Substitutions in a minibinder against RuvC

A phenylalanine on a strand of the crossover junction endodeoxyribonuclease RuvC marked the site, with small and aliphatic residues beside it and acidic ones nearby. The binder was a helical minibinder of 65 residues. Nothing was measured in a lab: every structure was computed, and every effect was judged from those predictions.

Target sequence: MVVLGIDPGTANTGYGVVFSQARTLAALDGGTIQTTARTSLERRLAHIHGQVGELIAEHEPDALAIEELYFGANARSAFAVGQARGVVLLAAGSAGVPCFSYTPQQIKQAVCGSGRAAKDQVQRMVGTLLSLPEPPEPDHAADALAVGICHANGAPMRLAITGHREEPSTDRARTLNRSGALTDRARTHDRSEAFTDWAGMPNRSGAS

Starting binder: MRLKARLEFVAENSALDAKAAYFALMYRKAVTKYRGSDKEKEILSAISEILEEHPELREKFLELV

The two are predicted to dock like this:
Amino acid sequence: MVVLGIDPGTANTGYGVVFSQARTLAALDGGTIQTTARTSLERRLAHIHGQVGELIAEHEPDALAIEELYFGANARSAFAVGQARGVVLLAAGSAGVPCFSYTPQQIKQAVCGSGRAAKDQVQRMVGTLLSLPEPPEPDHAADALAVGICHANGAPMRLAITGHREEPSTDRARTLNRSGALTDRARTHDRSEAFTDWAGMPNRSGAS
Amino acid sequence: MRLKARLEFVAENSALDAKAAYFALMYRKAVTKYRGSDKEKEILSAISEILEEHPELREKFLELV
């Protein structure tokens, strides 16, 4: 199973692509989609939508996993996150990719075994679970990979954004011998740089 | 291209079972979904080149395909 994890934000949208089979995990991709406040909101949202569409075309994920929108302390921040989240969901919906939403507590529980785990503990555990030499960077990429791991580990299933689902990706057991769902059509826009950012190599901004 | 860089990264950084399973998945997609396309050639070339440098992965991969 291939999962595209998303940590949505207008200025920074984290993304992470996780491969899962049996009880094994691998990181396939990760980084951030960056936009600048000097660009109009509609162009920033179009950029996020386009980059997510390219990720979906490249990886052909079986699912998109996204962090739940939080309406706690700041309505303006929640609104901006909601706009970024909306274009991510649009890109997935346009490609026929099912979406699943997770709370921070669900993500922490799935990654660390505790819904109250500290942020840096989650990020370190992401590195361990994905067999990486170091925790992934930047923080948004690590957070997006955590969302992907959460879905791959079968954390609270049936809470899809599009409603309750009875049939999650049960084909995972059968895909050990065959998968028809993945594509490696390489649209390399920003992906090579995102991968190098995550590995600590020089960063090329995706804010264009 | 980025495909080969991704496969190289997976080959060097993932647990043996995970990377072998991913390479097997990519091989099967190439020979089924992308049969007869330039993408098939790209994937199979990248897999072949990487497996020459990773004998343990190659052995495990061959058990799965």

At the start, the binder's second helix set A21, Y22 and L25 against that phenylalanine, target F19, while K29, K33 and Y34 made polar contacts with target E60. On the first helix, R6 lay against target L28 and H59 and paired with E58, and F9 touched target L132, F195 and W198. Binder R2 formed a salt bridge with target D29.

In the first trial, the sequence containing L25F was predicted to bind the target more tightly. On the binder's second helix, the leucine had touched only target F19, whereas the phenylalanine also reached V2. The pose shifted and binder A21 left target Q21, but the larger ring probably covered this hydrophobic patch more fully. The variant became the working design.

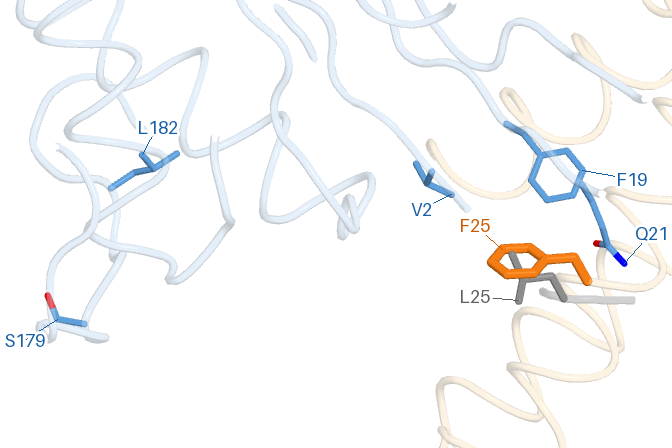
L25F near target V2, F19 and Q21, with the old side chain gray, the new one orange and target residues blue. Only one of the repeated predictions is pictured each time, with dashes for its possible hydrogen bonds; the text follows the consensus of the predictions, so the two can differ.

With R2L, A5G and Y22F together, the binder likely ranked below the working design in predicted binding. Binder R2, in the opening loop, had by now paired with target E58 and touched P202, though it lay near the like charges of R191 and R204; leucine held no steady contact. Neither did alanine or glycine at position 5, and F22 kept the tyrosine's contacts with target F19 and L28. The lost salt bridge or a helix loosened by glycine could have been responsible, but the effects could not be separated. The set was dropped.

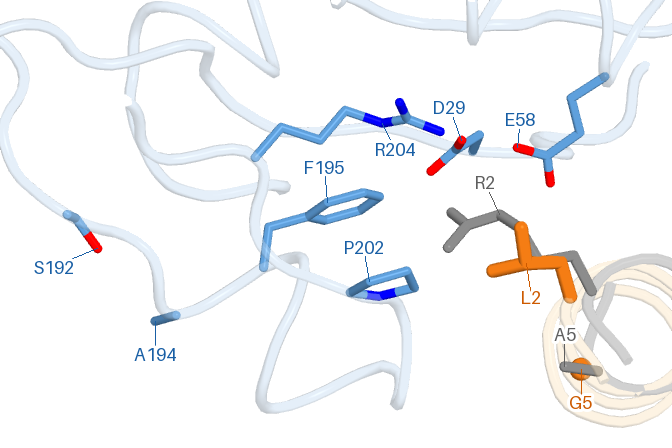
R2L and A5G, with target residues including D29, E58, P202 and R204.

Incorporating A5I, A15E and A18M was expected to reduce affinity sharply. Binder A5 had no steady contact, A15 in a loop grazed target S131, and A18 on the second helix lay just within reach of target F19, T24, L25 and A26. The variant could not be placed reliably on the target, so its contacts were unknown. Crowding by the larger side chains was plausible, though no single substitution could be blamed, and none was kept.

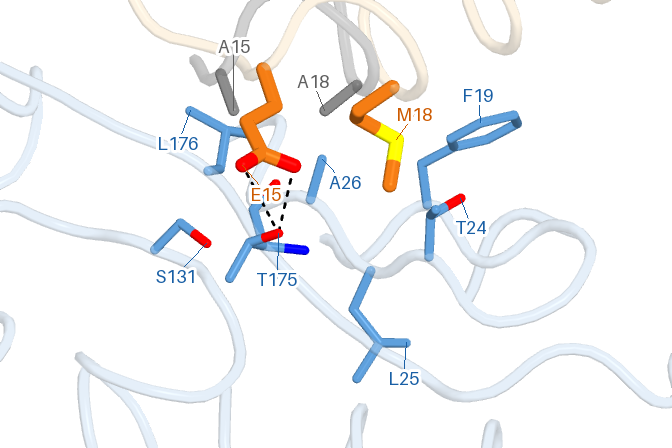
A18M and A15E, with target F19, T24, L25, A26 and S131.

For this binder, K19A helped binding in the prediction. Neither side chain at this second-helix position held a contact with the target. The pose moved, however, bringing binder F9 against target L132 and binder A18 against T24. The benefit was presumably indirect, perhaps because alanine favors a helix or let this one settle differently. K19A joined the working design.

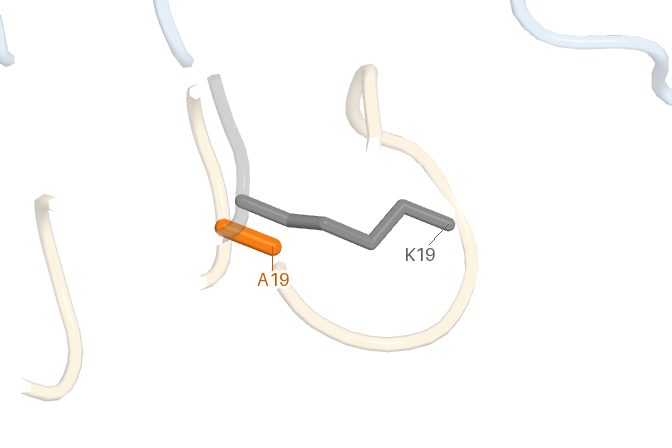
K19A, with no target residue close enough to be drawn.

The E12W variant's computed affinity probably stayed level with that of the working design. Position 12, on the first helix, made no lasting target contact as glutamate or tryptophan. Elsewhere, binder F9 gained target A199 and binder R2 stopped resting on E58. The large ring apparently had no surface to bury itself against, and it was not retained.

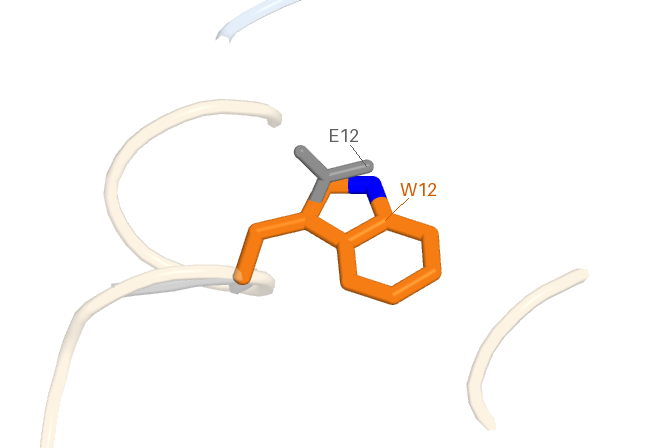
E12W, with the old binder laid onto the new pose and no target residue near enough to show.

Introducing F25V into the binder decreased its predicted affinity. Valine still touched target F19 but lost the phenylalanine's contact with V2. Leucine had also fallen short of V2, so the results at this position suggested that a side chain large enough to span both target residues was preferred. F25 stayed.

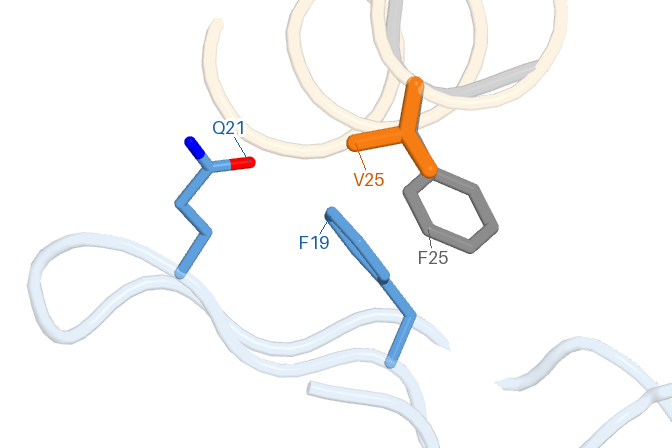
F25V near target F19 and Q21, with the old binder laid onto the new pose.

The sequence containing A18V was predicted to bind far more loosely. Alanine had rested on target T24; valine touched both T24 and A26, and the pose shifted. The added contact thus brought no benefit. A branched side chain probably did not fit where the second helix ran so close to the target strand, which would also be consistent with the earlier set containing A18M. Alanine was kept.

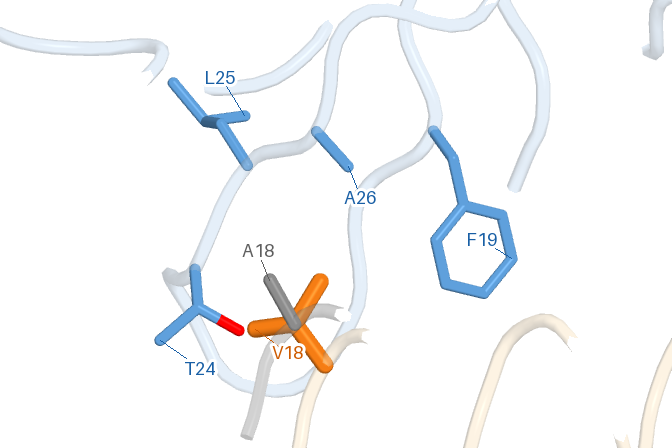
A18V, with target F19, T24, L25 and A26.

With A5E, E12K and E53K, the binder likely ranked above the working design in computed binding. A5 on the first helix had been touching target A199, but none of the new side chains, including K53 on the third helix, contacted the target steadily. In the altered pose, binder M1 lay against target D29 and F195 and made a backbone hydrogen bond to D29, while binder R2 no longer rested on E58. The rearranged charges may have helped seat the start of the chain, though no one substitution could take the credit. All were carried forward.

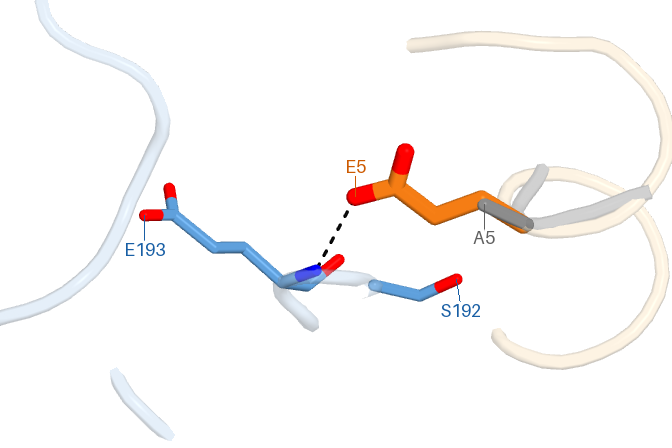
A5E near target S192 and E193, with the old binder laid onto the new pose.

Incorporating F9P was expected to lower affinity greatly. The phenylalanine on the first helix had nestled against target A27, L132 and F195, and proline kept none of these contacts. Binder M1 also came away from target D29 and F195. Proline removed a large hydrophobic surface and, lacking a backbone amide hydrogen, probably disturbed the helix too. It was rejected.

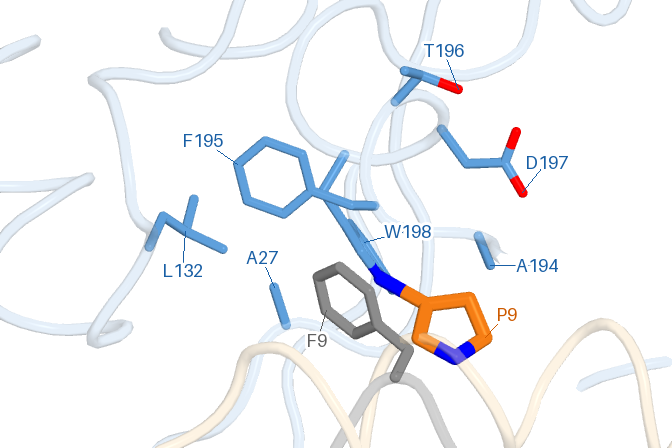
F9P, with target residues including A27, L132 and F195.

For this binder, R6N strongly hindered modelled binding. From the first helix, arginine had lain along target L28 and H59 and formed a salt bridge with E58. Asparagine managed only a hydrogen bond to E58, and binder M1 lost its hydrogen bond to target D29 and its contact with F195. The position seemed to need arginine's long stem and positive tip, which the short, neutral amide could not replace. R6 remained.

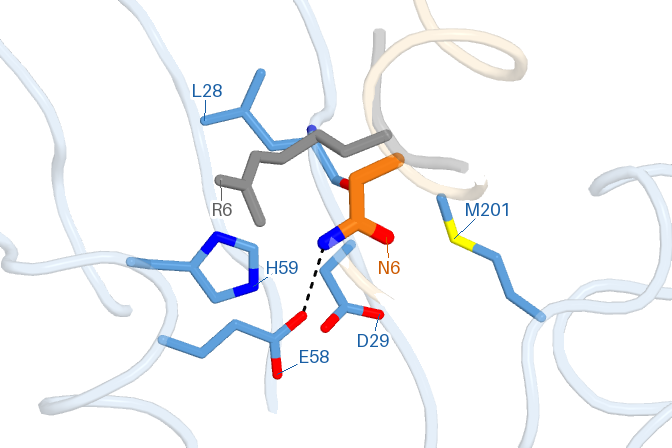
R6N, with target L28, D29, E58 and H59.

The R28K variant's predicted affinity probably matched that of the working design. Neither residue at this second-helix position engaged the target steadily, and the positive charge was conserved. Binder M1 slipped off target F195 without evident cost, suggesting that this contact alone mattered little. The substitution was not adopted.

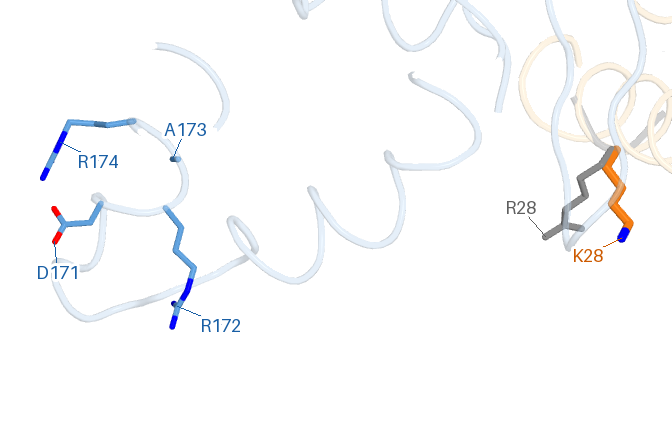
R28K, with target D171, R172, A173 and R174.

Introducing A21N into the binder left its computed affinity about the same. Alanine, on the second helix, had touched target F19 and Q21. Asparagine kept F19 and made hydrogen bonds to the Q21 backbone and to T24, while binder A18 lost target T24 and binder M1 lost F195. The new bonds may only have offset those losses and the cost of taking an amide out of water. The working design kept A21.

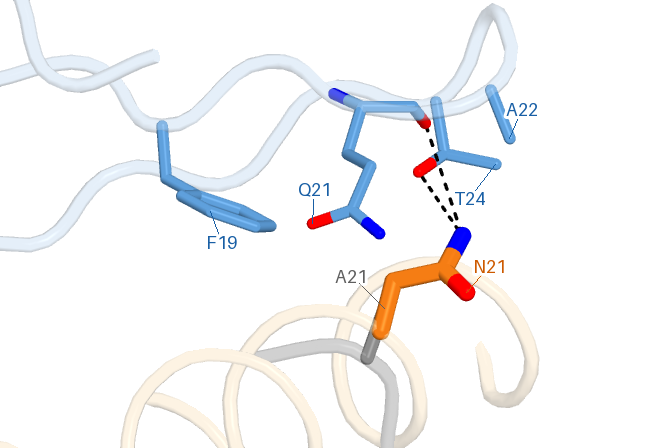
A21N, with target F19, Q21, A22 and T24.

The sequence containing S45N was predicted to bind about as tightly as the working design. This position on the third helix had no steady target contact before or after, so exchanging one small polar residue for another probably meant little to the interface. Serine was left in place.

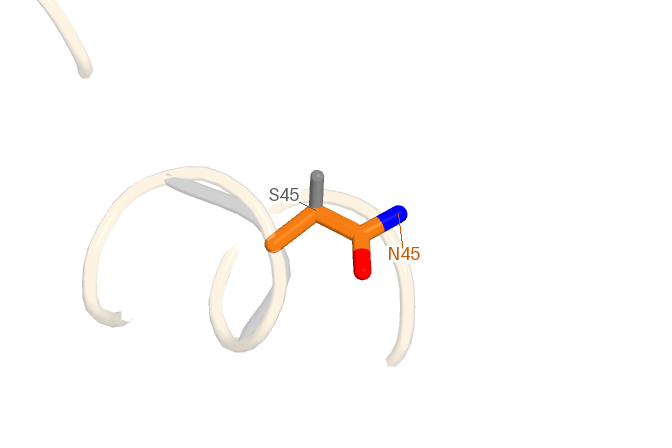
S45N, with the old binder laid onto the new pose and no target residue within drawing range.

With M1H, the binder likely fell below the working design in predicted binding. Methionine at the start of the chain had touched target D29 and F195, with its backbone hydrogen-bonded to D29. Histidine held none of this. Although that bond did not involve the side chain, the flexible, nonpolar methionine may have kept the terminus positioned to make it. M1 was retained.

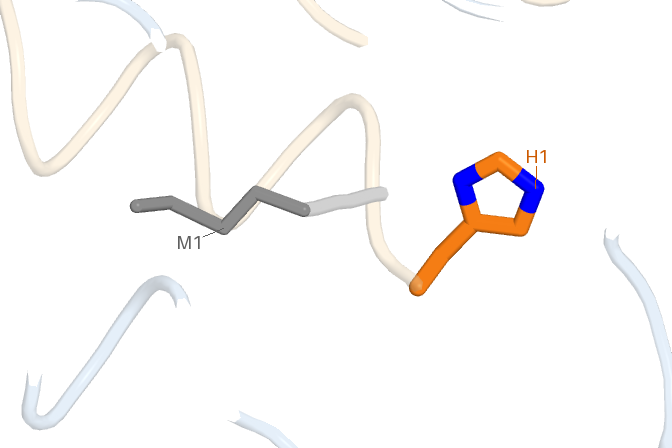
M1H, with the old binder laid onto the new pose and no target residue close enough to appear.

Incorporating F9I was expected to reduce affinity. Isoleucine kept target F195 but exchanged A27 and L132 for A199 and M201, and binder M1 lost its hydrogen bond to target D29. The penalty was smaller than with proline, yet hydrophobicity alone did not suffice; the broad aromatic ring probably bridged A27, L132 and F195 better. F9 stayed.

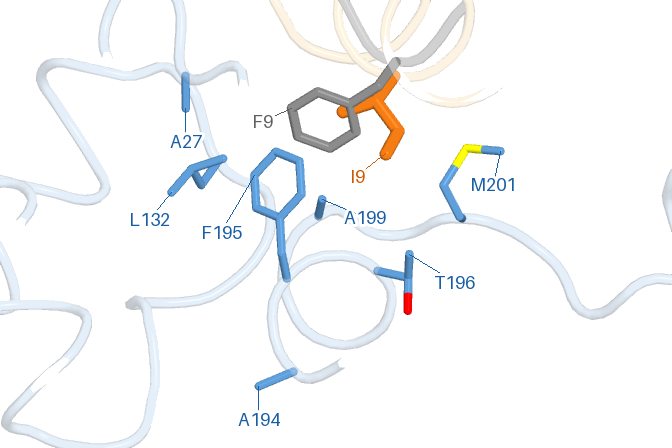
F9I, with target residues including A27, L132, F195, A199 and M201.

For this binder, V10I hindered predicted binding severely. Valine on the first helix had only brushed target A27 and L28. Isoleucine pressed on L28, the pose shifted, and binder M1 lost its contacts with target D29 and F195. One added methylene may have been enough to push the helix out of place, and the substitution was discarded.

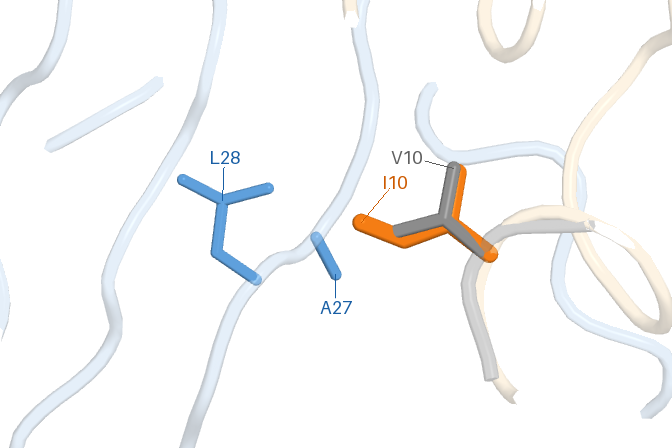
V10I, with target A27 and L28.

The best design overall carried A5E, E12K, K19A, L25F and E53K. It ranked far above the starting binder in predicted binding, and its interface was modelled with confidence.

Final binder: MRLKERLEFVAKNSALDAAAAYFAFMYRKAVTKYRGSDKEKEILSAISEILEKHPELREKFLELV

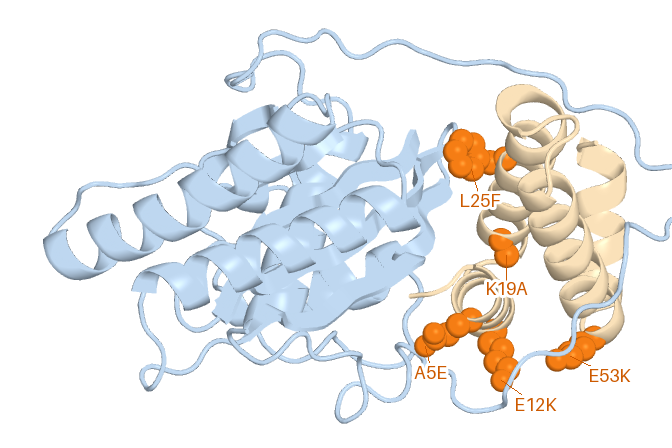
The final complex, with the target pale blue, the binder pale orange and side chains that differ from the start as orange spheres.

The predictions favored a binder with aromatic rings on the target's hydrophobic patches: F25 spanning target V2 and F19, and F9 against target A27, L132 and F195. They also favored a long, positive side chain at binder position 6, lying along target L28 and H59 to reach E58, and methionine at position 1 beside target D29. Binder Y22 on target F19 and L28, and K29, K33 and Y34 around target E60, completed the interface, although none was tested alone.

Close to the target's strands, the predictions favored the existing small residues, alanine at binder position 18 and valine at 10, while position 21 accepted alanine or asparagine. Positions 12, 28 and 45 tolerated the single substitutions tried, and the gains involving alanine at 19 and the charges at 5, 12 and 53 appeared indirect. The changes to avoid were added bulk at 10 or 18, loss of the ring at 9 or 25, a short neutral residue at 6, and histidine at 1.